The starting design is an antibody Fv modelled against the RNA-binding protein KhpA from Chloroflexota, where it sits across the end of a strand and the neighbouring loops.

Target: MEELIRFLAQSLVEEPDRVRVYTKDTRRETIIKLRVAQRDVGRVVGRGGRVANAMRAVLEVTARNHRKPVVLEID

Starting design: VH: QVQLVQSGAEVKKPGASVKVSCKASGYTFTRYEMHWVRQAPGQGLEWMGETDQDDGKTTYNEKFKGKATMTRDTSTSTAYMELSSLRSEDTAVYYCTILIDEGEYKDYWGQGTLVTVSS VL: DIVMTQTPLSLSVTPGQPASISCRSSQSLLNKIGDNYLEWYLQKPGQSPKLLIYKASNRASGVPDRFSGSGSGTDFTLKISRVEAEDVGVYYCFQYANKLFTFGQGTKLEIK

Predicted complex (target, then binder):
Amino acid sequence: MEELIRFLAQSLVEEPDRVRVYTKDTRRETIIKLRVAQRDVGRVVGRGGRVANAMRAVLEVTARNHRKPVVLEID
Amino acid sequence: QVQLVQSGAEVKKPGASVKVSCKASGYTFTRYEMHWVRQAPGQGLEWMGETDQDDGKTTYNEKFKGKATMTRDTSTSTAYMELSSLRSEDTAVYYCTILIDEGEYKDYWGQGTLVTVSS
Amino acid sequence: DIVMTQTPLSLSVTPGQPASISCRSSQSLLNKIGDNYLEWYLQKPGQSPKLLIYKASNRASGVPDRFSGSGSGTDFTLKISRVEAEDVGVYYCFQYANKLFTFGQGTKLEIK
């Protein structure tokens, strides 16, 4: 899951070496955190959140067997 | 061998404050939330709140807002819960607890800290 | 807040007989992938609580198969097929379906 999000984000941004992806677990969900350079936030979110939502859709398919819901957070 | 070790029992007078510690070992401290649970003598369990150990953000049960303050020190893997303006009804055992879900679900609890508030 | 109501609050059971504890939530505990945000805990006398059942129906590691959980949404049941002396203590249901988590009132199990 992390590697998928890292690959997608690195393909979208101007500063791929500043992409960071890590995981936190809450009782209700697993959170994949994506951090990018501030100038790249718009590239990974997209107009109206369209790029972020596309990444969330792909992540949801990849995570179908995960033990709890998986959520993408973009900073 | 995951372990949560709490500070020892405390006896306090009304109006004082107390800070309970919960030292964690055997897992990645910042990956899982720490929860605090109260049990007054002869009473049931009450969830007090939780702290995200990565960013320090806390969610409090409304009953304990303004009474409890939950913090942590990531360099020592220690969670803290402080009670202010103690009253006799704050007399209880206080537990820290986590749930780790790596392969299987496994809960870990501190041994409990008795806080007694009496004049 | 989601209110958790346990019934009965107290049980007295002859060894070897079954026991059943009900837990009802004021809101559905079902998540989008079909799991219930419901756990059962046992607190034996003088001990910290211990997880028995997670996601309404899954036994935690080391929990005997005489314990079973069932139910979905708002109605949940913990069953003990044959009560043993070591099962004495207080049983709690617990929900984490929203940001504010709650325990049921507890059910005290005694041997008669």

All structures and binding outcomes here come from computation, not measurement. Numbering is sequential along each chain, and residues without a VH or VL label belong to the target.

VH CDR-H1 lies along Thr23 to Thr26, while acidic residues of CDR-H2 meet Lys24. Arg27 reaches between the chains, surrounded by VH His35 and Leu99 and VL Glu39, Tyr41, Phe94, Tyr96 and Phe101. VL also holds Arg28, and both chains touch the loop from Arg67 to Pro69.

Carrying the first swap, VL isoleucine 33 to phenylalanine, the binder is predicted to bind much as the starting design does. In CDR-L1, the isoleucine rests against Lys68 and Pro69, whereas the ring keeps only Pro69. Either nonpolar group seems adequate, and the starting design remains the current lead.

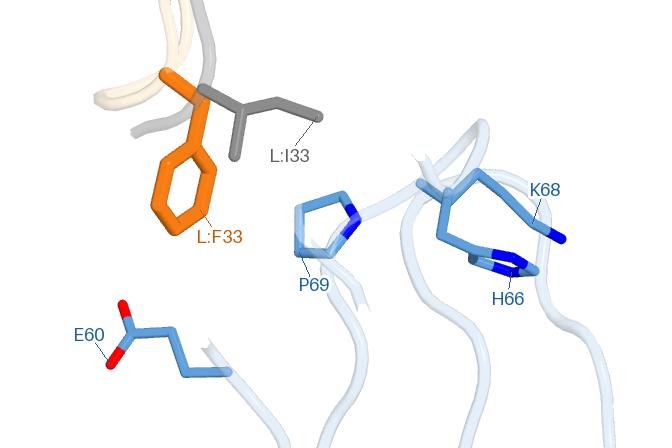
VL isoleucine 33 to phenylalanine near Glu60, His66, Lys68 and Pro69, with the old side chain gray, the new one orange and target residues blue. In every panel, a dashed line is a polar contact in that particular model; the discussion ignores those that don't recur across predictions.

The next step changes VL phenylalanine 101 to tyrosine, and the computed outcome is no change in binding. The CDR-L3 phenylalanine packs against Arg27, while the tyrosine only grazes Arg27 and Arg28. Its hydroxyl finds no steady partner on the target, and the swap is not kept.

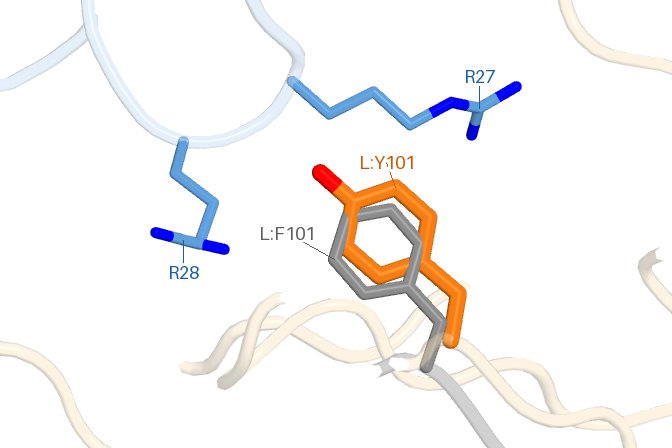
VL phenylalanine 101 to tyrosine, with Arg27 and Arg28.

The variant combining VH aspartate 54 to glutamate and VH leucine 99 to lysine is expected to bind more loosely than the current lead. VH Glu54 gives up Lys24 for Tyr22 and a salt bridge with Lys33. In CDR-H3, VH Lys99 still lies against Arg27 but brings a positive charge to it, and VL Tyr41 loses its hydrogen bond to that arginine. Repulsion is a plausible cause, although the swaps are not separated. Both are dropped.

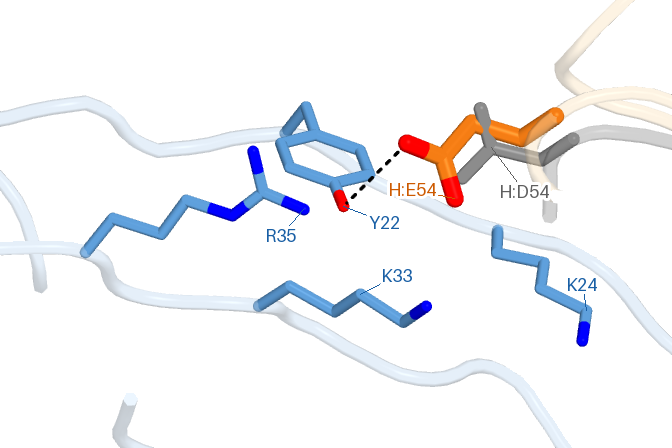
VH aspartate 54 to glutamate, with Tyr22, Lys24, Lys33 and Arg35.

For VL tyrosine 37 to phenylalanine, modelled binding is on a par with the current lead. The CDR-L1 ring stays against Arg28 but loses its hydrogen bond to that residue's backbone, and VH Asp54 packs less closely on Lys24. The hydroxyl appears dispensable, though removing it earns nothing.

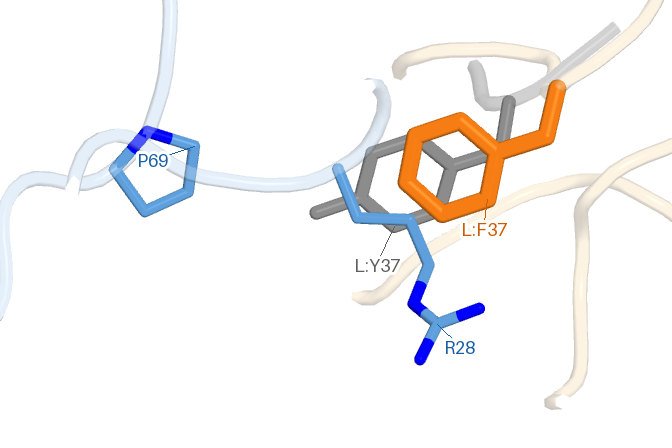
VL tyrosine 37 to phenylalanine, with Arg28 and Pro69.

With VH aspartate 101 to glycine, the prediction is unchanged binding. The aspartate forms salt bridges with Arg67 and Lys68 but also sits near the negative Asp25. Glycine sheds both attraction and repulsion, and the backbone of VH Gly103 picks up a hydrogen bond to Arg67. These effects may cancel, and the lead stands.

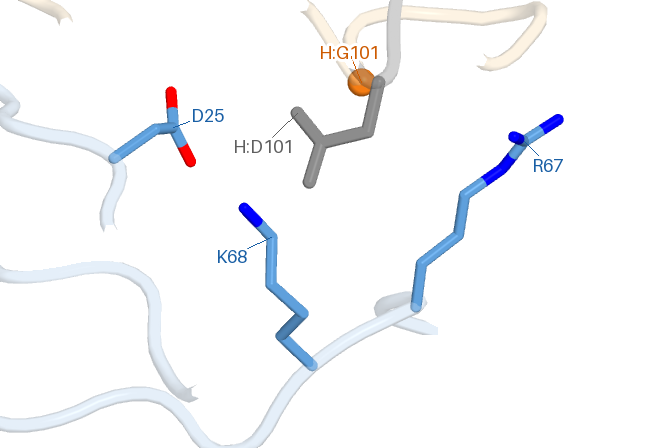
VH aspartate 101 to glycine, with Asp25, Arg67 and Lys68.

Carrying VL lysine 99 to leucine, the binder is predicted to be no different from the current lead. Old and new side chains alike merely brush Arg28, so this CDR-L3 position is probably too peripheral for its charge to matter.

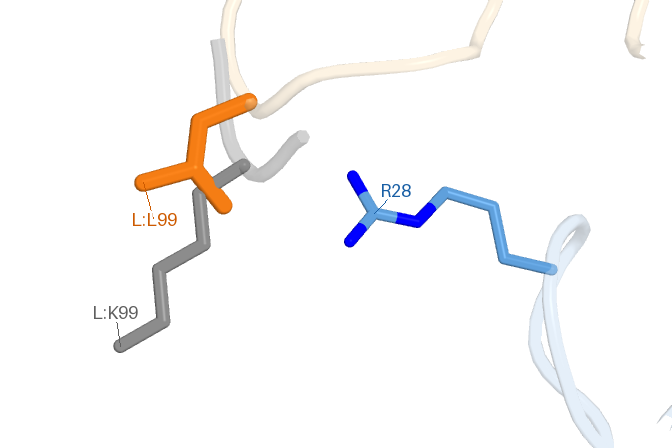
VL lysine 99 to leucine, with Arg28.

Another step turns VL glutamate 39 to leucine, and the computed result is again no change. The salt bridge with Arg27 disappears, as does the hydrogen bond from VL Tyr41, while VH Asp101 settles against Lys68. A partly buried charge pair may barely repay the cost of shedding water, which could explain the tolerance.

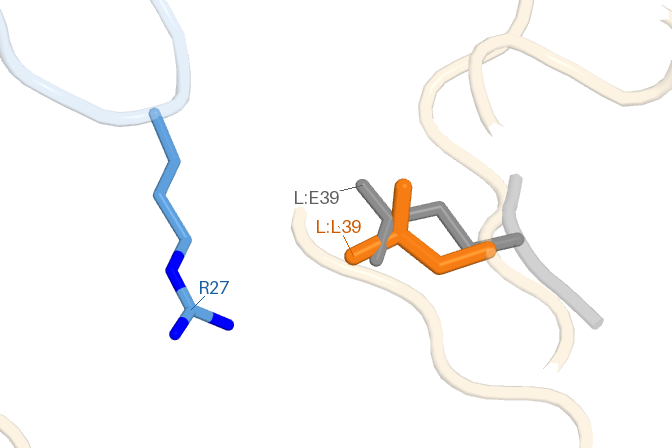
VL glutamate 39 to leucine, with Arg27.

The variant with VH arginine 31 to asparagine and VH lysine 57 to glutamate is expected to bind about as tightly as the current lead. The arginine packs against Thr23 and holds Asp25 by a salt bridge and backbone hydrogen bonding; the asparagine makes no lasting contact, and VH Tyr32 also leaves Asp25. Meanwhile VH position 57, previously idle, gains a salt bridge with Lys24. That gain may offset the losses, but neither swap is kept.

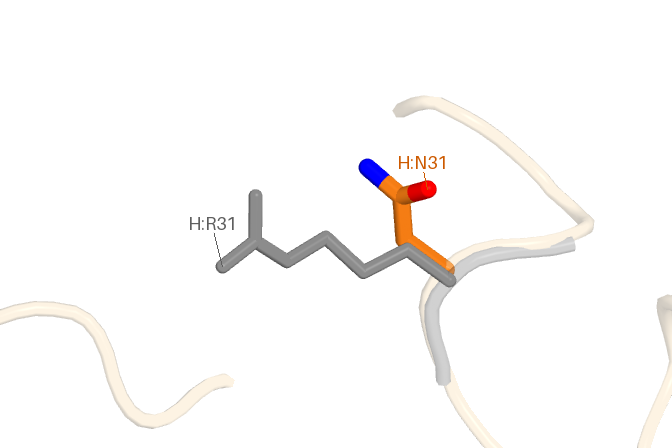
VH arginine 31 to asparagine, with the old binder laid onto the new pose and no target residue near enough to draw.

When VH aspartate 54 to leucine is paired with VL asparagine 98 to isoleucine, the model gives parity with the current lead. VH Leu54 trades the Lys24 salt bridge for packing against Tyr22 and Lys33, perhaps an even exchange. VL position 98 hardly reaches Arg28 in either form, though VL Lys99 now presses against that like-charged residue.

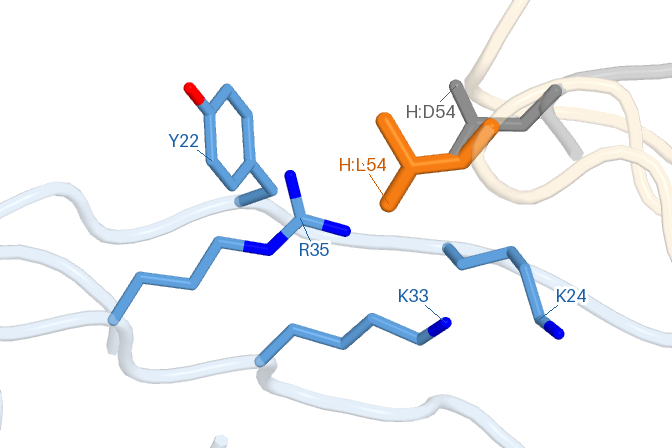
VH aspartate 54 to leucine, with Tyr22, Lys24, Lys33 and Arg35.

For VH aspartate 101 to tyrosine together with VL isoleucine 33 to phenylalanine, predicted binding is unchanged. VH Tyr101 leaves Arg67 and Lys68 to lie on Thr26 and Arg27, hydrogen bonding to the Asp25 backbone. VL Phe33 covers Lys68 and Pro69, and VL Lys32 pairs with Glu60, but VH Arg31 and Tyr32 loosen their hold on Asp25. The rearrangement brings no evident net benefit and is set aside.

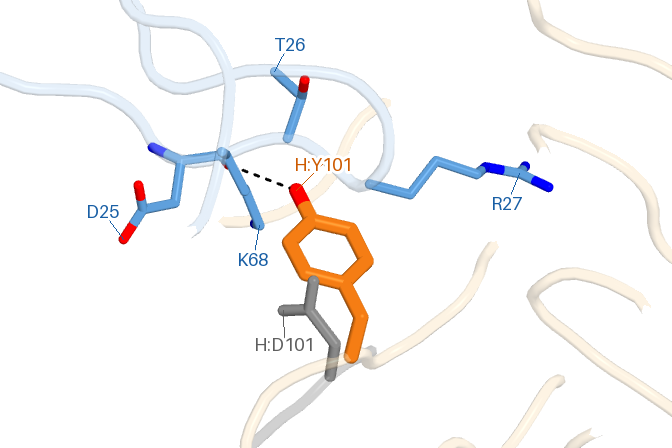
VH aspartate 101 to tyrosine, with the old binder laid onto the new pose, showing Asp25, Thr26, Arg27 and Lys68.

Carrying VL glutamate 39 to aspartate, the binder is predicted to match the current lead. The shorter acid still reaches Arg27, and VL Phe101 adds packing against Arg28. Since leucine also serves, this position seems permissive. The starting design is still the lead.

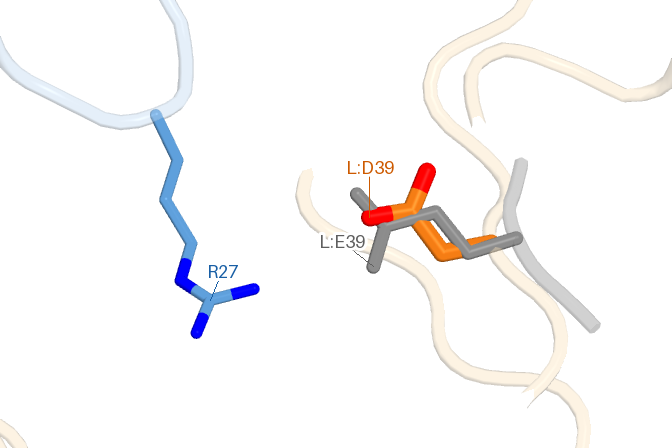
VL glutamate 39 to aspartate, with Arg27.

The following step changes VH glutamate 33 to alanine, and the computed outcome is an improvement in binding. The CDR-H1 glutamate packs against Thr26, whereas the alanine only skims Asp25, and VH Asp55 gains a salt bridge with Lys24. Removing a bulky acid with no target charge partner may let the VH loops seat better along the strand. This variant becomes the current lead.

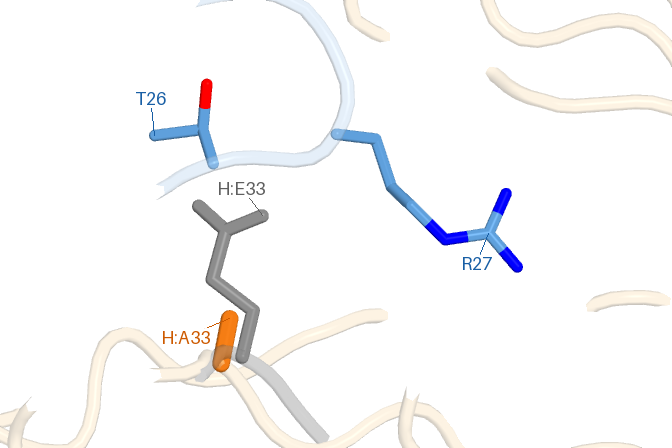
VH glutamate 33 to alanine, with Thr26 and Arg27.

The variant with VH aspartate 52 to asparagine is expected to bind less tightly than this new lead. The aspartate packs against Lys24 and pairs with its charge, while the similarly sized amide scarcely touches Lys24 or Thr26. A new salt bridge from VH Asp54 to Lys33 does not compensate. The negative charge appears to matter here, and the aspartate stays.

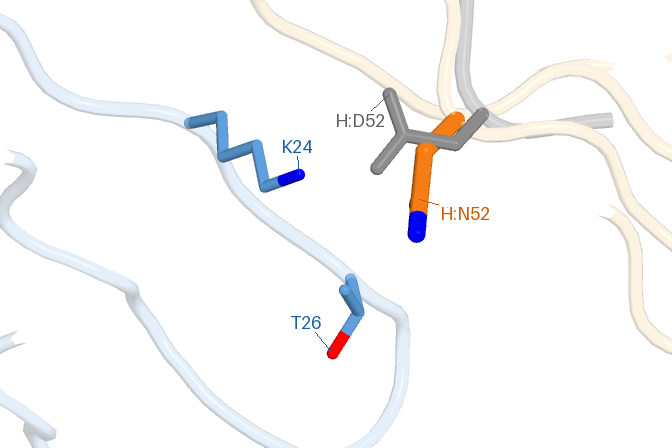
VH aspartate 52 to asparagine, with Lys24 and Thr26.

For VL tyrosine 37 to asparagine combined with VL phenylalanine 101 to tyrosine, the model gives a gain in binding over the current lead. VL Asn37 lets go of Arg28, which now packs against VL Tyr96 and Tyr101, the latter also keeping Arg27. Removing one ring may free Arg28 to settle against the CDR-L3 aromatics. VL Tyr101 alone made no difference on the earlier lead and VL Asn37 is untested alone, so neither takes sole credit. Both are carried forward.

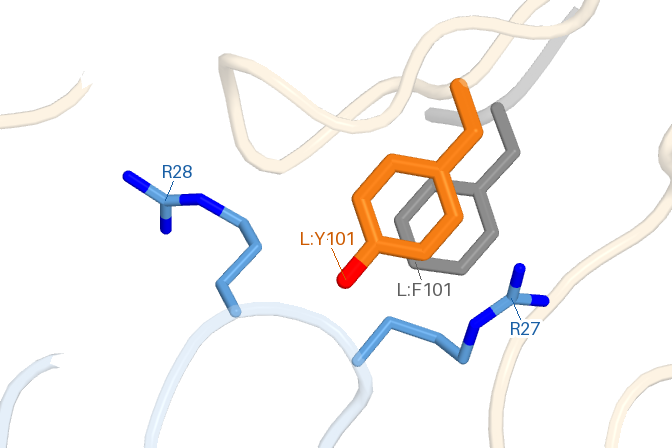
VL phenylalanine 101 to tyrosine, with Arg27 and Arg28.

With VH arginine 31 to asparagine and VH aspartate 54 to alanine, predicted binding is greatly weakened relative to the current lead. VH Asn31 barely reaches Asp25, and VH Ala54 forfeits the aspartate's hold on Tyr22 and Lys24. Backbone hydrogen bonds from VH Ala33 to Asp25 and from VH Glu50 to the Arg27 main chain also vanish. VH Asp55 finds Lys33, but VH Glu102 approaches the like-charged Asp25. The grip on the strand seems to loosen broadly, and both swaps are dropped.

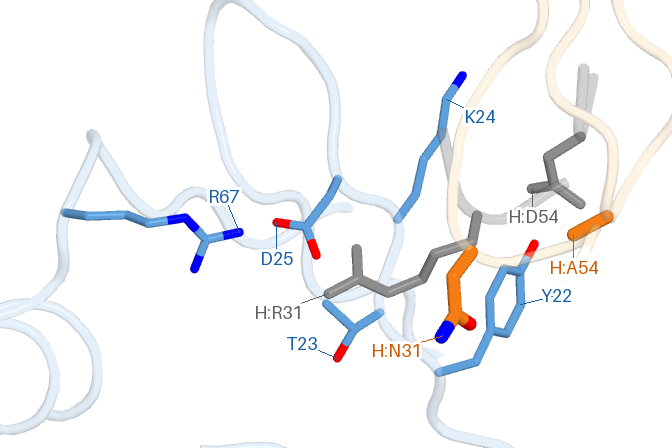
VH arginine 31 to asparagine and VH aspartate 54 to alanine, with Tyr22, Thr23, Lys24, Asp25 and Arg67.

Carrying VH arginine 31 to asparagine alone, the binder is predicted to be far weaker than the current lead. The arginine's contacts with Thr23 and Asp25 are lost, along with the same VH Ala33 and Glu50 hydrogen bonds and the packing of VH Tyr32. This swap is therefore enough for a large decline, suggesting that the arginine anchors CDR-H1 in this lead. Its earlier tolerance may reflect the accompanying VH Glu57 or the different background. The arginine is retained.

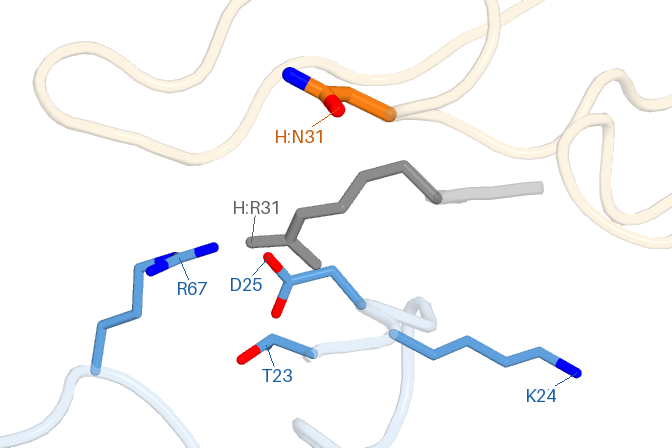
VH arginine 31 to asparagine, with Thr23, Lys24, Asp25 and Arg67.

The best design overall carries VH glutamate 33 to alanine, VL tyrosine 37 to asparagine and VL phenylalanine 101 to tyrosine. It is predicted to bind far better than the start, with a confidently modelled interface.

Final design: VH: QVQLVQSGAEVKKPGASVKVSCKASGYTFTRYAMHWVRQAPGQGLEWMGETDQDDGKTTYNEKFKGKATMTRDTSTSTAYMELSSLRSEDTAVYYCTILIDEGEYKDYWGQGTLVTVSS VL: DIVMTQTPLSLSVTPGQPASISCRSSQSLLNKIGDNNLEWYLQKPGQSPKLLIYKASNRASGVPDRFSGSGSGTDFTLKISRVEAEDVGVYYCFQYANKLYTFGQGTKLEIK

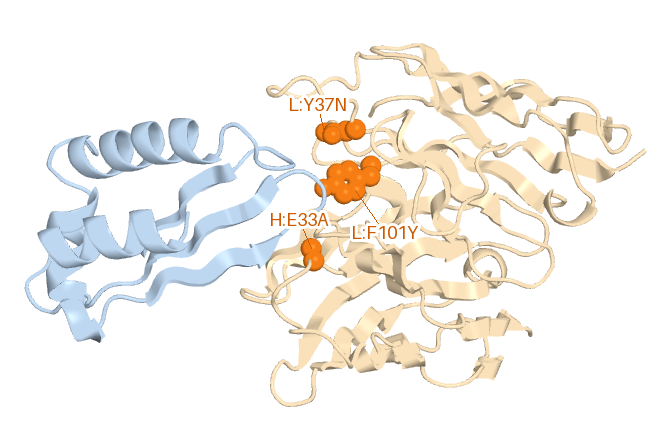
The whole final complex, with the target pale blue, the binder pale orange and side chains that differ from the start as orange spheres.

The predictions favor a binder that grips Tyr22 to Arg28 with matched charges and close backbone contact. Asp25 is well served by arginine at VH 31, with a small residue at VH 33. Lys24 calls for acids in CDR-H2, particularly at VH 52, supported by VH 54 and 55. Arg27 and Arg28 suit aromatic faces at VL 96 and 101, with the smaller asparagine at VL 37 and an uncharged leucine at VH 99. VH 101 and VL 33, 39 and 99 tolerate varied side chains in the starting background, so not every salt bridge is essential. The changes to avoid are restoring glutamate at VH 33, neutralizing VH 52, replacing VH Arg31 with asparagine in the final design and, less certainly, placing a positive charge beside Arg27.